# Mutating an antibody Fv against the KCTD16 BTB domain

The target is the BTB domain of mouse KCTD16: EVIELNVGGQVYFTRHSTLISIPHSLLWKMFSPKRDTANDLAKDSKGRFFIDRDGFLFRYILDYLRDRQVVLPD

The starting Fv, with heavy chain (HC) and light chain (LC) each numbered sequentially: VH: EVQLVESGGGLVQPGGSLRLSCAASGFTVSDYEIHWVRQAPGKGLEWVAYIDIRFSDTYYADSVKGRFTISADTSKNTAYLQMNSLRAEDTAVYYCARLGDFMLFGIPLGSSLDYWGQGTLVTVSS VL: DIQMTQSPSSLSASVGDRVTITCRASQSVSYNLAWYQQKPGKAPKLLIYSASSLQSGVPSRFSGSRSGTDFTLTISSLQPEDFATYYCQQAYSDPWTFGQGTKVEIK

Here is the predicted structure of the unmutated complex.
């Protein structure tokens, strides 16, 4: 399943499994299917899940979740 | 400085009840998972329960399910472990601990217990 | 439940020795593995999180590594303050589980 995110104005597409890949993390809490939180999550005007964080840096968070390697931005 | 201080331990007969407190300072208890971990005398660590107020999320070890209840009072910045129907095998030092803030670029990804209290001893004996 | 099996259960070592403790998970726990140190009468202290990341304030002689479901805690040069019991803990699946502990004693 692909999830559309708006992180501080920057749009990302990622697999749901990536977002929940670290149990007990904040992202796991927000997006886990066993939580009844889907209706409580903020959304932007186009219905994308909104995360009030630095959109540029979120790319590196997603890469960490995928590869479990910290890559520092330039 | 982050601190957790347990209290409420003591001697109790089997079938009795106790309520443990975990007073937090240096952080807001409603922003973190709070866990209870116990250690029987001379034994290893056993996870007991956690609460996450943000998501109304609790989970209990099978050994205590139905007998123990974890809760929190945000006005007192304190978590609680209500222990009912106590058994001899519940005898242990009870620690409260906080889920840590492994942060990557401001996003909490933590999955470990970074601060622990000093523990409070519960003895269940006739 | 995910079982965490530590080896050895105890070991004796001298100051300056390289000490290796292993922990095997009964199934994949990804990188969600922590190491704790506990001295008698004290609460556990977090050493390593996320399998290999060093907690703030922990000396660099401590390191952690992962190979599949096998995890290793290494103390490169044992110091007098390192004589303690060490626990691994998976944080991947509820209920969270600890290894049985490894006691490191002075020789």

All structures are computer models, and all binding effects are predicted by scoring them rather than measured.

## HC CDR3 and the target's hydrophobic surface

The first design combines HC F102Y and G106L. HC F102 rests against target Y64, while the HC G106 backbone hydrogen-bonds to target R53. The pair is predicted to be neutral and is not kept. Both contacts disappear and the leucine only grazes target L26 and I61, but new bonds to target K34 may compensate.

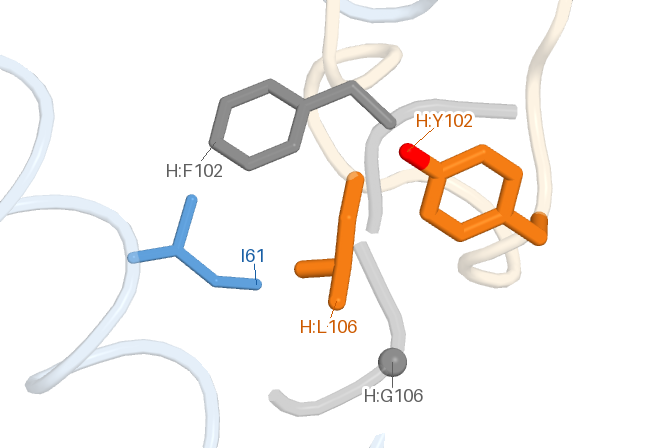
HC G106L and F102Y near target I61, with the old binder overlaid on the new pose: old side chains gray, new ones orange, target blue. Only one of the repeated predictions is pictured each time, with dashes for its possible hydrogen bonds; some don't hold up in repeat predictions, and the text doesn't count them.

Next come HC I107F and G110D. The isoleucine touches target L27, R53 and I61; the glycine skims target H24 and S25. This design is predicted to bind better and becomes the parent sequence. The phenylalanine also reaches target F58, and the aspartate forms a hydrogen bond with target Y64 and a salt bridge with R68. Fuller packing and charge pairing could both contribute.

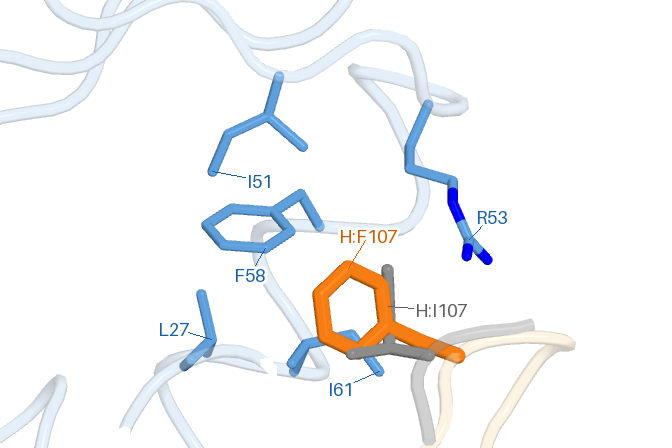
HC I107F among target L27, I51, R53, F58 and I61.

## Around target K29 and R68

HC D52A and LC Y31D replace an aspartate paired with target K29 and a tyrosine lying against target R68. The result is inferior by the score. Neither replacement makes much contact, and HC D57 also loses its bridge to K29, suggesting a cost to stripping that lysine of partners.

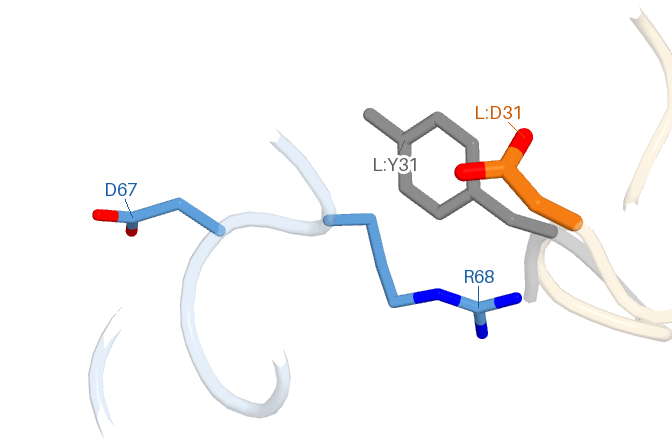
LC Y31D beside target D67 and R68.

HC F105Y alters a ring touching target L57, Y60, I61, L72 and P73, while LC Y31R replaces the tyrosine on target R68. Together they are predicted to be deleterious. HC Y105 loses target L72 and P73, and LC R31 pairs with target D74 instead of R68. Lost packing may outweigh the new salt bridge.

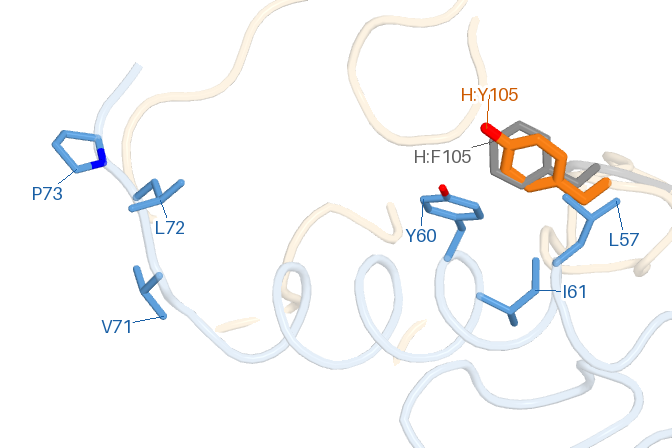
HC F105Y with target L57, Y60, I61, L72 and P73.

HC F55T and LC N32S shorten a phenylalanine against target K29 and R35 and an asparagine hydrogen-bonded to target S21 and R68. Predicted binding is about the same, so the parent sequence stays. Both replacements make only glancing contact, perhaps offset by LC Y92 settling against target P23.

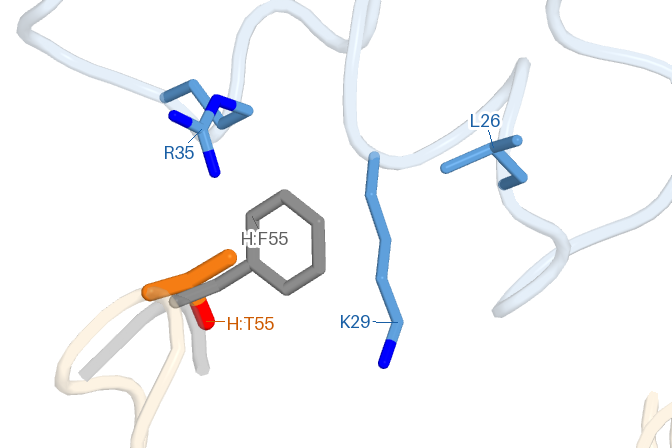
HC F55T near target L26, K29 and R35.

LC Y31E and Y92H change the tyrosine on target R68 and another that brushes target P23. The design is level by the score and is set aside. The glutamate still lies against R68 and the histidine still brushes P23, so LC position 31 apparently need not be aromatic.

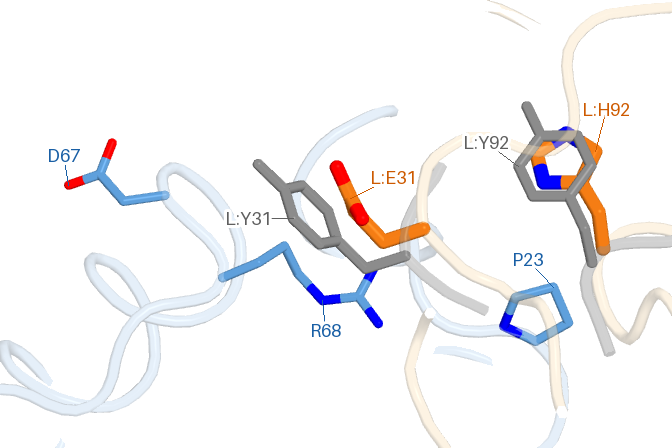
LC Y31E and Y92H with target P23, D67 and R68.

HC F55W enlarges the ring against target K29 and R35, and HC S111P replaces a serine that scarcely reaches target H24. This design is superior by the score, and both mutations join the parent sequence. The tryptophan adds target M30; the proline sits against target H24 and S25. A broader ring and a stiffer loop are both plausible causes.

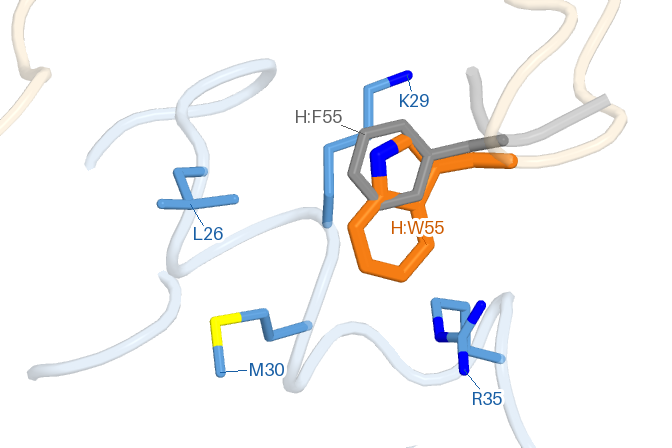
HC F55W with target L26, K29, M30 and R35.

## Around target I61 and Y64

HC L109M changes a leucine contacting target I61 and Y64, and LC Y31R again replaces the tyrosine on target R68. The design is predicted to bind worse. Methionine adds target L65, but HC L104 loses target V70. The new arginine lies against R68, where like charges may repel.

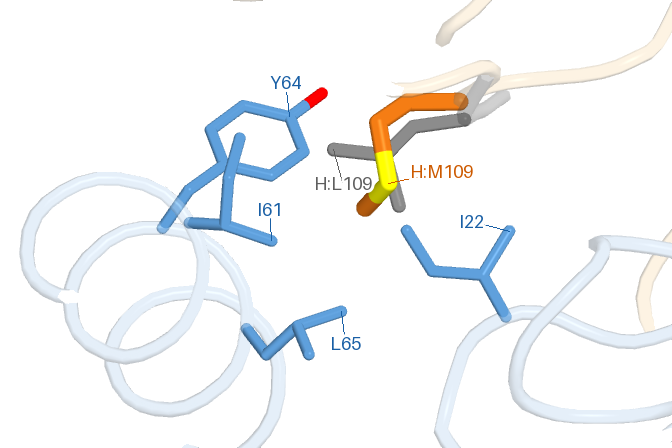
HC L109M among target I22, I61, Y64 and L65.

HC G106F and F107L replace the glycine bonded to target R53 and the ring touching target L27, R53, F58 and I61. The combination is predicted to be deleterious. HC F106 takes over contact with target R53 and F58, while HC F105 loses target L72 and P73. Moving the ring along the loop may unsettle its neighbor.

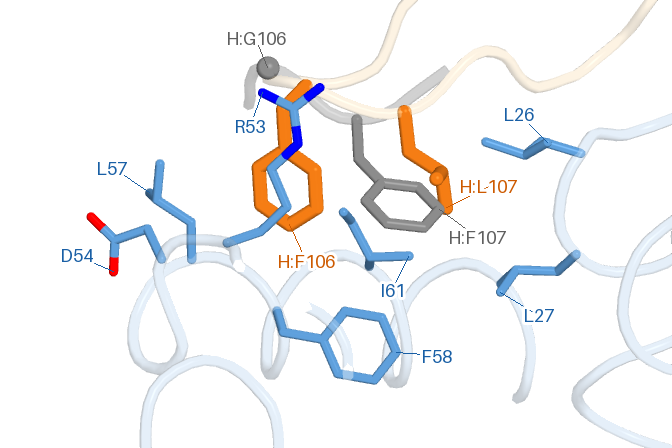
HC G106F and F107L with target L26, L27, R53, D54, F58 and I61.

HC L109F and P111N change the leucine on target I61 and Y64 and the proline on target H24 and S25. By the score, this design is inferior. The phenylalanine gains target I22 and L65, but the asparagine finds no stable partner, and HC L99, L104 and F105 each lose packing. Extra bulk or a looser backbone may shift the loop.

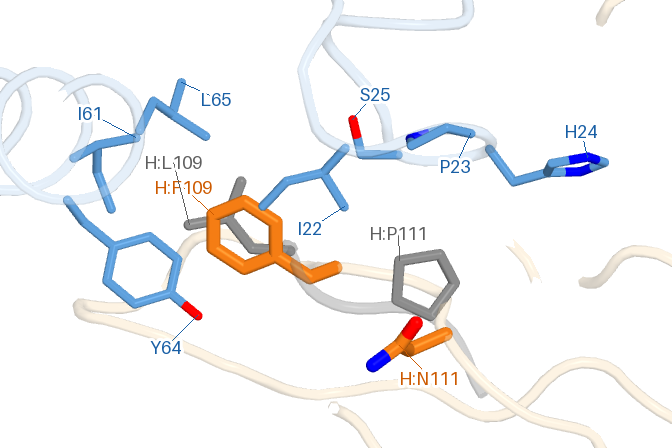
HC L109F and P111N with target I22, H24, S25, I61, Y64 and L65.

LC S50Y and Y92E alter marginal contacts, the serine's with target Y64 and R68 and the tyrosine's with target P23. They are predicted to be neutral and are dropped. LC Y50 meets target I22 and R68, but R68 loses its bonds to HC D110 and LC N32, apparently an even trade.

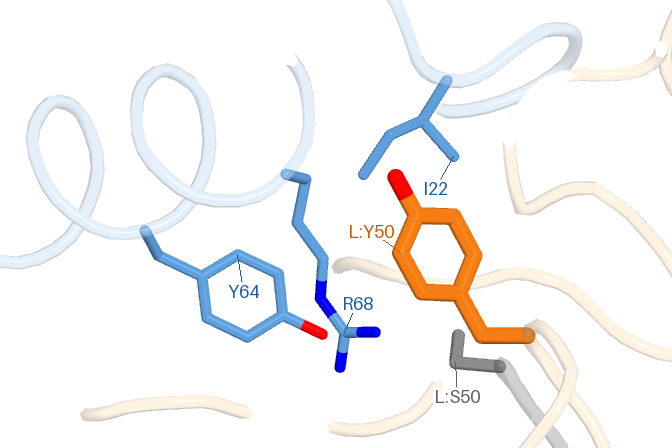
LC S50Y beside target I22, Y64 and R68.

HC F105Y returns, now with LC S30T. The phenylalanine spans target L57, Y60, I61, L72 and P73; the serine grazes target R68. The design is predicted to bind about as well, leaving the parent sequence unchanged. The tyrosine loses only L72, the threonine stays peripheral, and HC W55 gains a backbone hydrogen bond to target R35. This tolerance casts suspicion on LC Y31R in the earlier pairing.

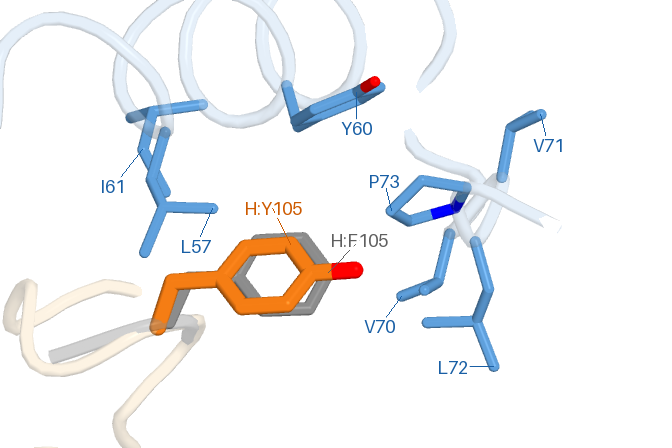
HC F105Y with target L57, Y60, I61, V70, L72 and P73.

## Target I22 to L26 and their neighbors

HC D101F replaces an aspartate with no lasting target contact, and HC P108R replaces a proline against target L26. The design is predicted to bind far better and becomes the parent sequence. HC R108 makes a backbone-to-backbone hydrogen bond with L26, and HC F102 now lies against target Y64 and V70, although HC F101 only skims target H24 and S25. Unlike proline, arginine has a backbone NH to donate, which may help, but neither mutation is tested alone.

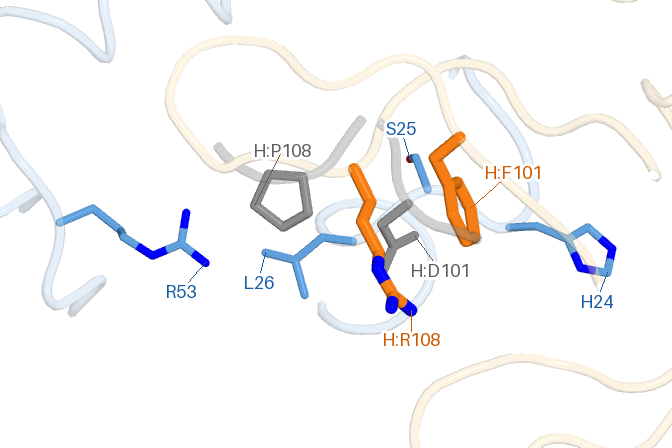
HC P108R and D101F with target H24, S25, L26 and R53.

LC A91S and W96F change an alanine just reaching target P23 and a tryptophan against target H24. The pair is equivalent by the score and is not adopted. Both contacts persist, suggesting that a smaller ring suffices at H24.

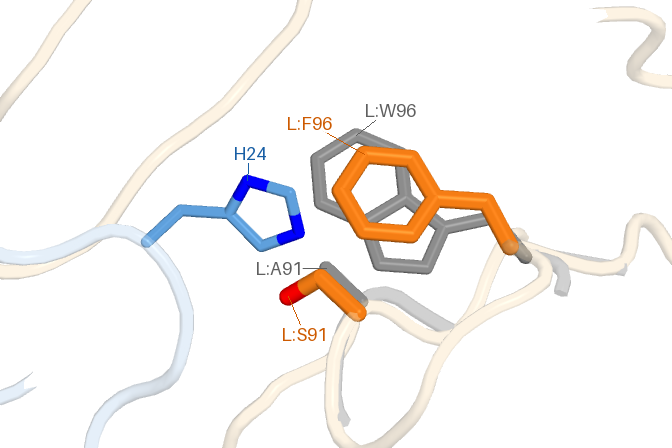
LC W96F and A91S near target H24.

LC N32S, at the asparagine hydrogen-bonded to target R68, is paired with LC W96F at the ring on target H24. The predicted effect is neutral, and the parent sequence stands. Phenylalanine keeps its contact, while serine gives up a bond that again appears dispensable.

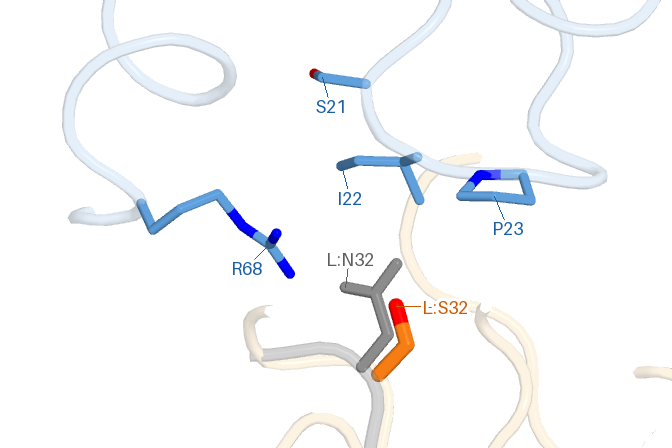
LC N32S with target S21, I22, P23 and R68.

HC D110G accompanies the same LC W96F mutation at target H24. The aspartate touches target I22, hydrogen-bonds to Y64 and pairs with R68. This design is predicted to bind far worse. Glycine merely grazes I22, HC F102 leaves target Y64, and HC F107 leaves target L26 and L27. Because LC W96F is tolerated in its other pairings, HC D110G is the likely cause, perhaps removing an anchor for the whole loop.

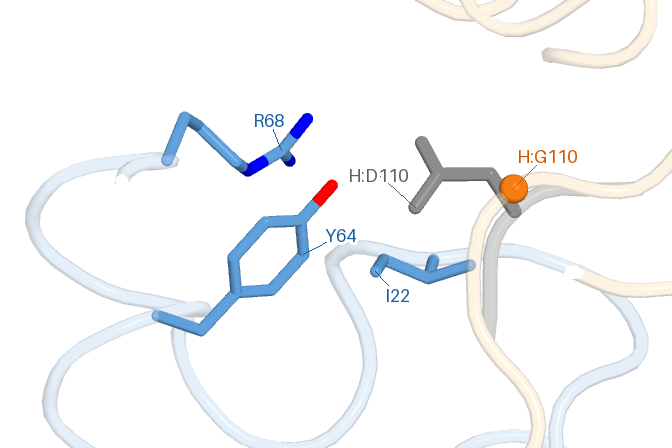
HC D110G with target I22, Y64 and R68.

## The whole interface

The best design carries HC F55W, D101F, I107F, P108R, G110D and S111P, with LC unchanged. It is predicted to bind far better than the starting Fv, and its interface is modelled with confidence.

Its sequence: VH: EVQLVESGGGLVQPGGSLRLSCAASGFTVSDYEIHWVRQAPGKGLEWVAYIDIRWSDTYYADSVKGRFTISADTSKNTAYLQMNSLRAEDTAVYYCARLGFFMLFGFRLDPSLDYWGQGTLVTVSS VL: DIQMTQSPSSLSASVGDRVTITCRASQSVSYNLAWYQQKPGKAPKLLIYSASSLQSGVPSRFSGSRSGTDFTLTISSLQPEDFATYYCQQAYSDPWTFGQGTKVEIK

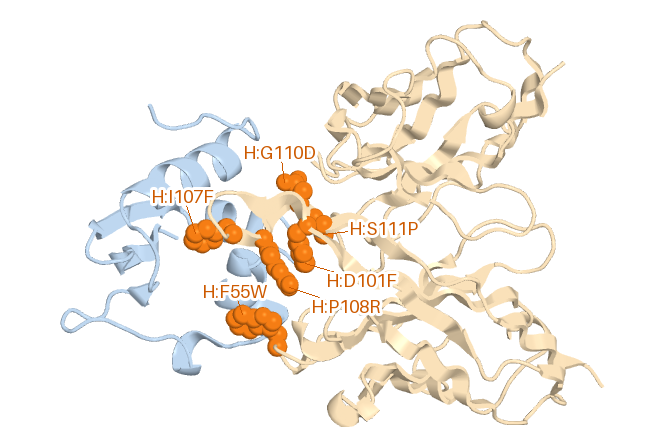
The final complex, with the target pale blue, the binder pale orange and mutated side chains as orange spheres.

The predictions favor a hydrophobic HC CDR3, with F102, F105, F107 and L109 covering the surface around target F58, I61 and Y64. The best-supported single residue is HC D110, a short acidic side chain beside target Y64 and R68. Other preferences emerge only in pairs: an aromatic at HC 101 with a backbone donor at HC 108, and tryptophan at HC 55 with proline at HC 111. The favored models also keep acidic HC E33, D52 and D57 around target K29, and an aromatic at LC 96 against target H24.

The predictions disfavor designs with arginine at LC 31, with the HC 107 ring moved to 106, or without HC D110. Larger residues at HC 109 and alanine at HC 52 also merit caution, though each is tested only alongside another mutation. Throughout, a new contact is worth judging against what its neighbors lose.